Mutating a nanobody against CsgE

The target is the curli production assembly/transport component CsgE from Prolixibacteraceae.

Target sequence: MEIEIDGLLVDDTKTKTGKDFYDLFYGSWEAPKDAKNFTITISEKPFRLSSTLIVVSINDTPVYQSVLQPRQDIVEGLSQDAISTTQSYLANYEEIMKQLNGDDMAGSGIF

Starting nanobody, numbered sequentially along the chain: EVQLVESGGGLVQPGGSLRLSCAASGRTFSISVMGWFRQAPGQEREFVALIFLETDIKDYSDSAKGRFTISRDNAKNTVYLQMNSLKPEDTGVYFCAAVELGPKISAYWGQGTQVTVSS

This is the structural model for those sequences.
């Protein structure tokens, strides 16, 4: 039995706009094929005096950051960008680590 | 067609520091990821750190977090590994790796630089 991915998405947002971003992300995000158990955390960081960054992290590594603004069209766009970036990172990371750890030693490796 | 040359290894006492460098040459425009692996005698090669060159995303092994820092120059052709608070278990050959992301992932490796942490 594999653990369901729903338990790997953490809402650490603090503002209404951040919660709206989280809800849009959660509603549309799907893990790439063969993704392993990752924890995705959506959080907010102060940025300059009056701005907030929305931050999406995988296993404590920030993979997406952008300035959060309280406009629905902007929040939708940021959520779509974050989903795409997060999916690409997960897909590429698995393949990169397979190649570098030698699971596919028949390729271009010299070791 | 990508060549990687590591430097900066050596002998240091426990608690010391070293900075490793990896210079990439050749067709480097397609390199998307660079990083460091290490191998001690009789052990499997293990991950130390990666950096995604376009996004500056950095990933570290549990043993490297808090002690090692991966970075790069502005030209994206040289990466560094600053190693602080070195321990005898950090001893090994440190290999630089570079990865092209495309329809087929290609990896390139340097020859390695020896790091020895001993009294």
């Amino acid at each position: 039995m594999e653990i369901e991915i729903d338990g790997l998405l953490v809402d650490d947002t603090k503002t209404k706009t951040g919660k709206d971003f989280y809800d849009l992300f959660y509603g549309s995000w799907e893990a790439p094929k063969d993704a392993k158990n990752f924890t995705i955390t959506i959080s907010e960081k102060p940025f300059r005096l009056s701005s907030t960054l929305i931050v999406v992290s995988i296993n404590d590594t920030p993979v997406y950051q952008s300035v959060l603004q309280p406009r629905q069209d902007i929040v939708e766009g940021l959520s779509q960008d974050a989903i795409s970036t997060t999916q690409s990172y997960l897909a590429n990371y698995e393949e990169i680590m397979k190649q570098l750890n030698g699971d596919d030693m028949a390729g271009s490796g010299i070791f | 067609e990508v060549q990687l040359v590591e430097s900066g290894g050596g002998l240091v006492q426990p608690g010391g520091s070293l900075r490793l460098s990896c210079a990439a040459s050749g067709r480097t425009f397609s390199i998307s990821v660079m990083g460091w692996f290490r191998q001690a005698p009789g052990q499997e090669r293990e991950f130390v750190a990666l950096i995604f060159l376009e996004t500056d995303i950095k990933d570290y092994s549990d043993s490297a977090k808090g002690r090692f820092t991966i970075s790069r120059d502005n030209a994206k052709n040289t990466v560094y590994l600053q190693m602080n608070s070195l321990k005898p278990e950090d001893t090994g050959v440190y290999f630089c790796a570079a990865v092209e992301l495309g329809p087929k992932i290609s990896a390139y490796w340097g020859q390695g630089t020896q790091v020895t942490v001993s009294s």

All structures and effects on binding come from computation, and none has been tested by experiment.

The first step, I105→F in the binder's CDR3, leaves predicted affinity about the same. I105 lies against target E95 and Q99, and the larger phenylalanine also reaches I96. Binder L50 gains contact with I96 too, while binder V99 loses it, so packing seems to be redistributed rather than improved. The starting design remains the reference, the best design so far, on which each step is built.

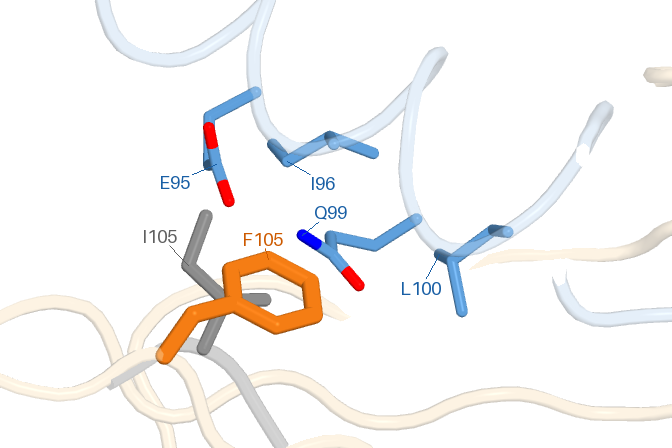
I105→F near target E95, I96, Q99 and L100, with the old side chain gray, the new one orange and the target blue. Throughout, dashed lines are the polar contacts of just the one model drawn; the discussion ignores those that don't recur across predictions.

With L101→F, also in CDR3, predicted affinity is lower. The leucine rests on target N92 and I96, whereas the variant has no reliable binding pose. A rigid aromatic ring may fit this helical surface poorly. L101 stays.

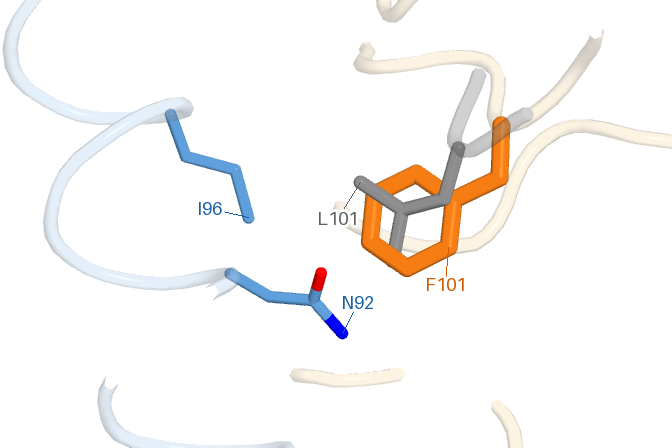
L101→F, overlaid on the earlier pose, beside target N92 and I96.

The CDR2 pair D56→G/I57→L is computed to be favorable. D56 has no stable target contact, and the glycine only grazes target T61. At binder position 57, leucine keeps target Y89 and exchanges V63 for the strand residues I58 and T61, while binder T55 comes to rest on Y89. Glycine's flexibility and leucine's different branching could both help the loop settle, but this step cannot separate them. The double mutant becomes the reference.

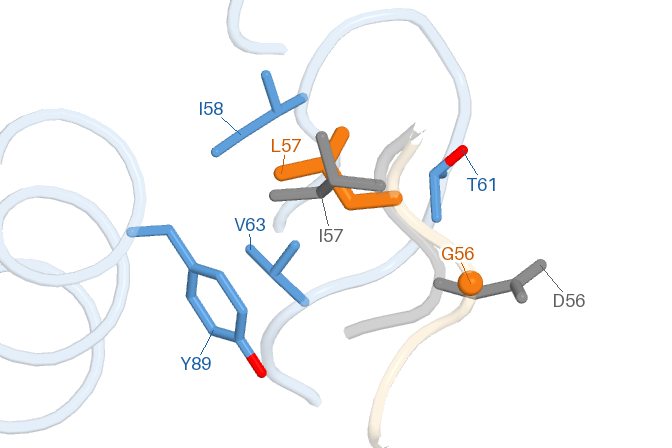
D56→G/I57→L, with the old binder overlaid on the new pose, near target I58, T61, V63 and Y89.

Computed binding goes down with T55→K/L57→I in CDR2. The lysine forms a hydrogen bond to target T85 but gives up threonine's contact with Y89, and the isoleucine returns to target V63 at the expense of I58 and T61. Binder V33 and L50 also lose their contacts with target I96 and Y93, respectively. The new hydrogen bond apparently fails to offset the lost packing, and neither mutation is kept.

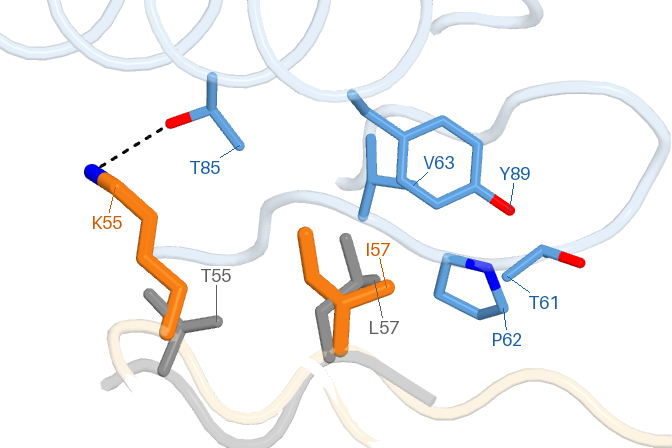
T55→K/L57→I, with the old binder overlaid on the new pose, near target T61, P62, V63, T85 and Y89.

For T55→L alone, predicted affinity decreases. Both side chains lie against target Y89, so the contacts do not explain the difference. The small, polar threonine may simply suit this part of CDR2 better than a longer residue, and it is retained.

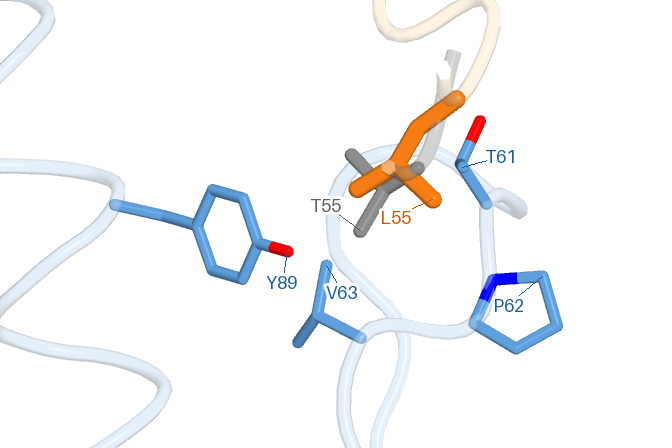
T55→L beside target T61, P62, V63 and Y89.

In CDR3, L101→Q/A107→Y is computed to be strongly unfavorable, and no dependable pose emerges. Glutamine puts a polar amide where leucine covers target N92 and I96. Tyrosine adds a large ring where alanine only brushes target L100 and D103. Lost hydrophobic contact, crowding or both could be responsible. The reference is unchanged.

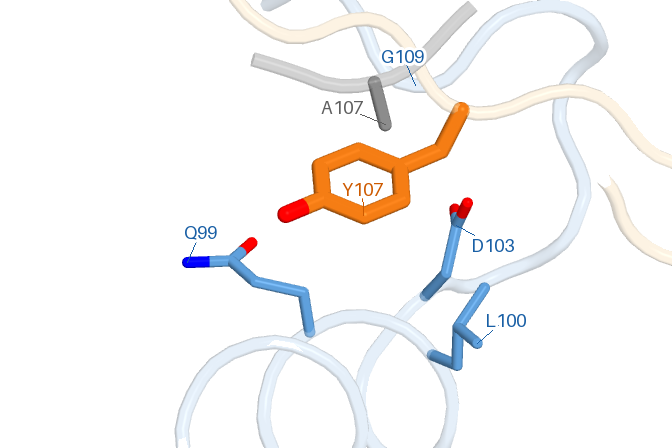
A107→Y near target Q99, L100, D103 and G109.

Predicted affinity is much lower with V99→L. This CDR3 valine sits against target I96 and L100, and the variant cannot be placed on the target with confidence. Leucine is just as nonpolar but is longer and branches farther from the backbone, which suggests that shape matters here. V99 is kept.

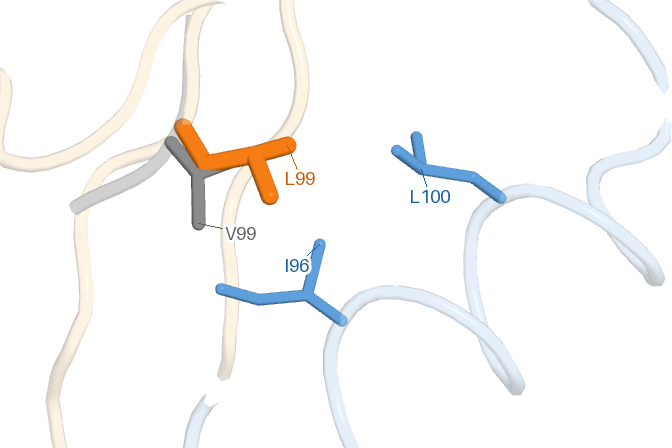
V99→L beside target I96 and L100.

With K58→D in CDR2, predicted affinity increases. Neither side chain makes a lasting contact with the target, although binder L50 now touches target M97. The charge reversal may act indirectly, through the loop's conformation or overall electrostatics, but the contacts leave the cause open. This variant is the new reference.

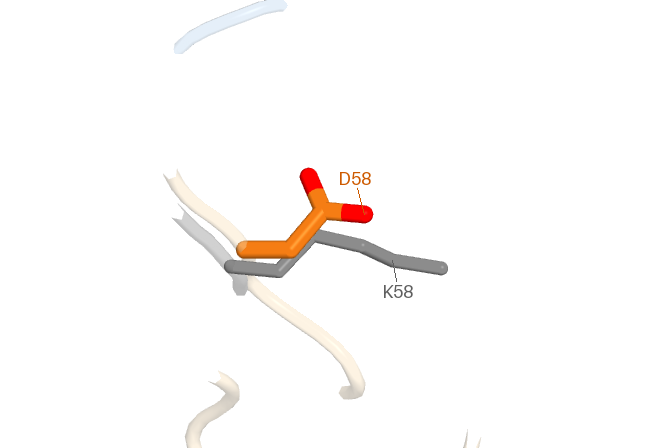
K58→D, with no target residue near enough to be drawn.

Computed binding goes down sharply for E54→R/S106→T. In the reference, E54 of CDR2 just skims target Y89, and S106 of CDR3 has no consistent partner. The variant yields no trustworthy pose, and such sparse contacts cannot tell us whether the charge reversal or the added methyl group is responsible. Both are set aside.

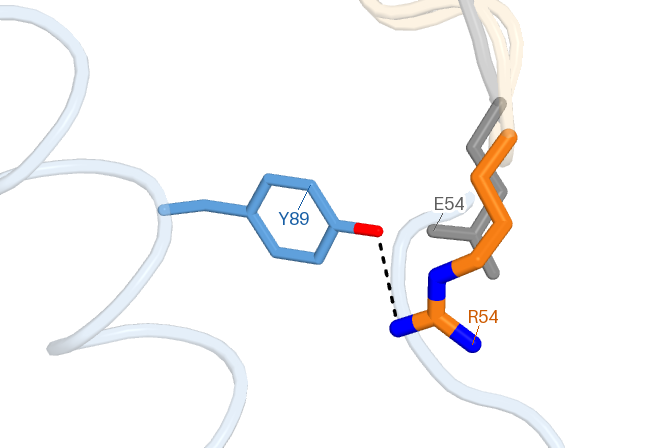
E54→R beside target Y89.

The CDR2 mutation D59→N is computed to be highly unfavorable. The aspartate lies against target Y93 and forms a hydrogen bond with it. Asparagine is nearly the same size but neutral, with different hydrogen-bonding preferences. Without a reliable pose for the variant, the cause is unclear, and we cannot conclude that the charge or the bond is essential. The reference keeps D59.

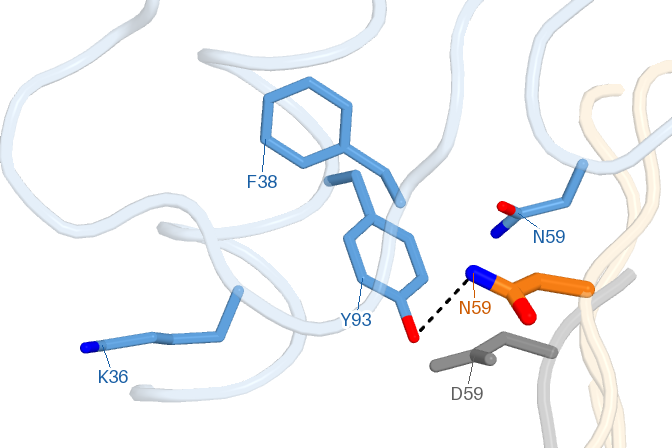
Binder D59→N near target K36, F38, N59 and Y93.

For V33→I/S106→R, predicted affinity falls steeply, and the pose is again uncertain. V33 in CDR1 touches target I96, where an extra carbon could cause crowding. Arginine brings a long, charged side chain to a CDR3 position with no regular target contact. Their effects cannot be separated, and neither is carried forward.

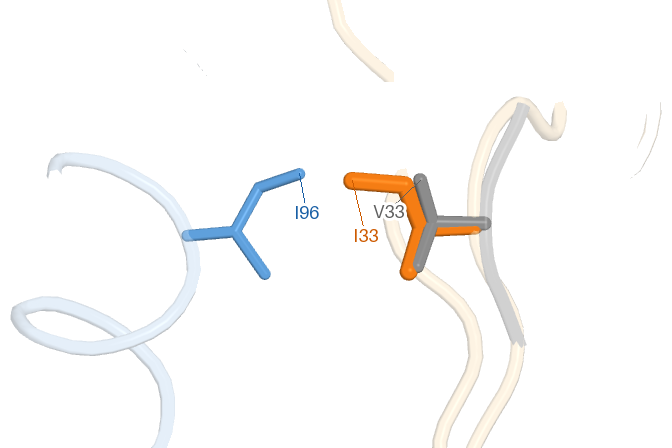
V33→I, overlaid on the earlier pose, beside target I96.

Predicted affinity is far lower with L50→A/V99→T, which gives no well-defined complex. L50 in CDR2 covers target Y93 and M97, and alanine removes most of that side chain. Threonine preserves the shape of binder V99 but places a hydroxyl where a methyl group faces the nonpolar patch of target I96 and L100. Either could weaken the hydrophobic center of the interface, and the reference stands.

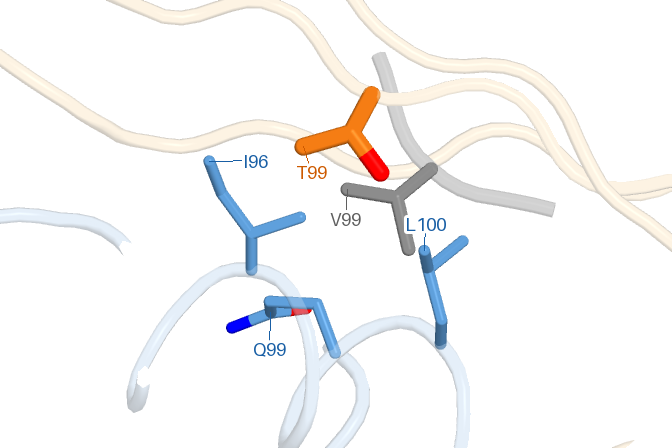
V99→T near target I96, Q99 and L100.

Y108→D in CDR3 has little effect on computed binding. The tyrosine's contact with target S108 disappears, the pose shifts, and binder A107 settles against target L100. Framework R45 also loses its hydrogen bonds to the backbone of target L100, N101 and D103, which suggests that these bonds are dispensable. With no clear gain, the mutation is not adopted.

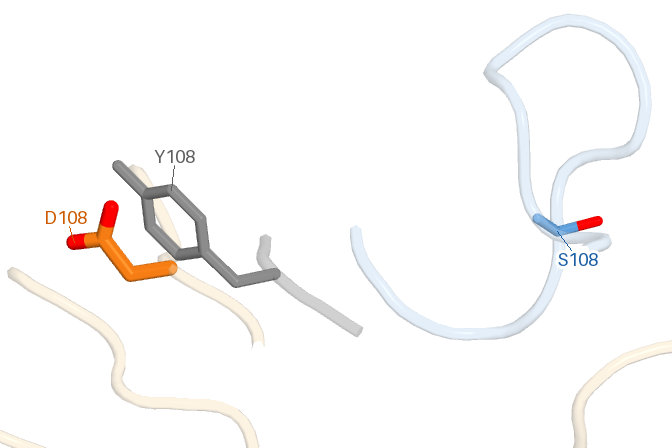
Binder Y108→D beside target S108.

With D59→F in CDR2, computed binding goes up. Phenylalanine cannot make aspartate's hydrogen bond to target Y93, but it lies against that residue and extends to target L90. The pose shifts, and binder R45 again loses its bonds to the target backbone. Broader nonpolar contact plausibly outweighs these losses. Asparagine offers no such surface, so the outcome of one substitution is a poor guide to another at the same position. This variant becomes the reference.

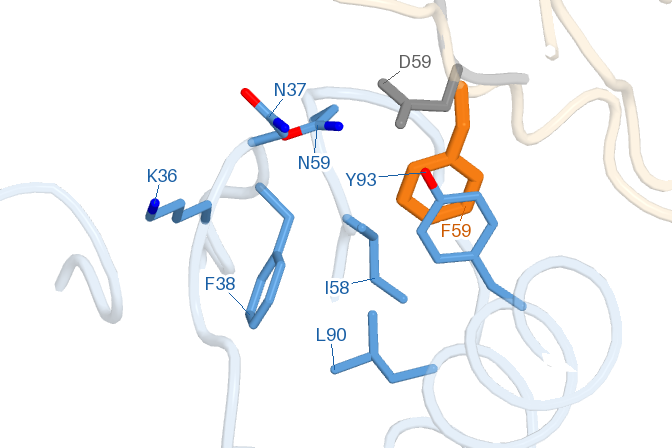
Binder D59→F among target K36, N37, F38, I58, N59, L90 and Y93.

Predicted affinity is essentially unchanged by I105→V in CDR3. The smaller valine keeps target E95 and Q99 and also touches I96. Taken with the phenylalanine result, this suggests that the position accepts nonpolar side chains of varied size. I105 remains.

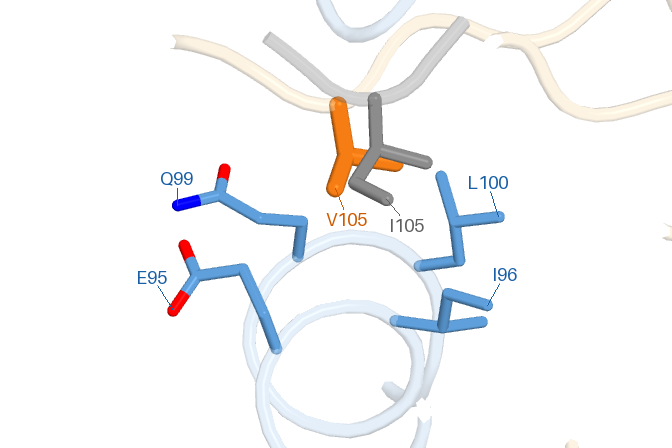
I105→V near target E95, I96, Q99 and L100.

On its own, L57→I in CDR2 makes predicted affinity decrease markedly. Both isomers contact target I58, T61, V63 and Y89. Binder D58 even gains a backbone hydrogen bond to target N59, and binder F59 reaches target I58, while binder F52 loses target Y93. These changes do not readily explain so large a drop, though isoleucine's branching next to the backbone may strain the loop. Leucine is retained.

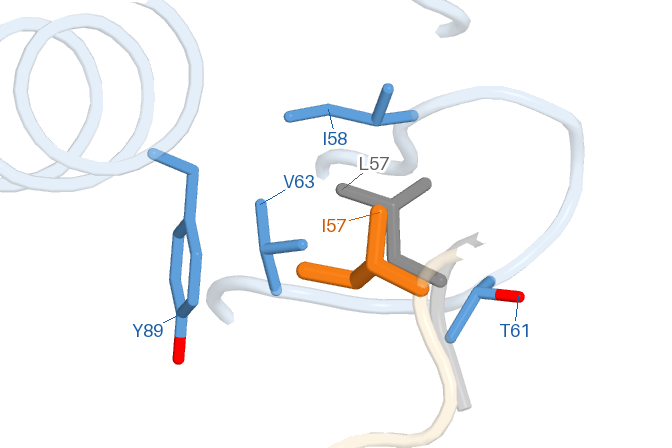
L57→I beside target I58, T61, V63 and Y89.

The best design overall carries D56→G/I57→L/K58→D/D59→F, all in CDR2. Its interface is modeled with confidence, and its predicted affinity is far higher than that of the starting nanobody.

Final sequence: EVQLVESGGGLVQPGGSLRLSCAASGRTFSISVMGWFRQAPGQEREFVALIFLETGLDFYSDSAKGRFTISRDNAKNTVYLQMNSLKPEDTGVYFCAAVELGPKISAYWGQGTQVTVSS

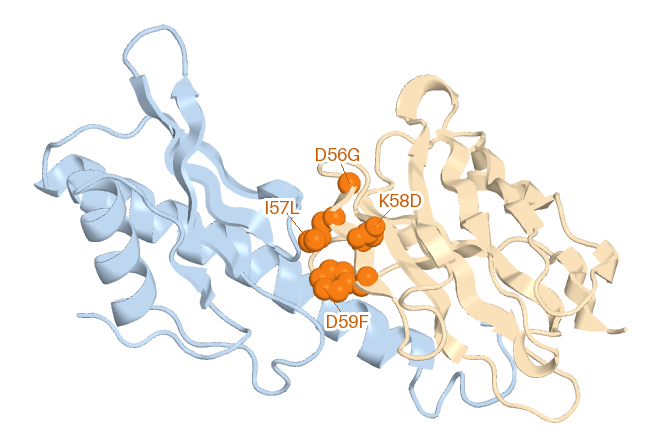
The final complex, with the target pale blue, the binder pale orange and the mutated side chains as orange spheres.

The predictions favor a binder that covers the target's helical face with closely fitted, mostly nonpolar side chains. Target I96 is met by binder V33, V99 and L101, target M97 by framework F47, and target L100 by framework F37 and W109. Binder L50, F52, T55 and F59 cover the patch of target Y89, L90 and Y93, and L57 bridges from Y89 to the neighboring strand residues.

In CDR2, the models prefer threonine at 55, leucine at 57 alongside glycine at 56, aspartate at 58 and phenylalanine at 59. In CDR3, they favor keeping valine at 99 and leucine at 101, while 105 and 108 are more tolerant. They argue against longer residues at 55, isoleucine at 57, asparagine at 59 and added bulk at 99 or 101. Polar replacements near target I96 also look risky, although these appear only in paired mutations. Across the interface, well-shaped packing appears to count for more in predicted binding than additional hydrogen bonds.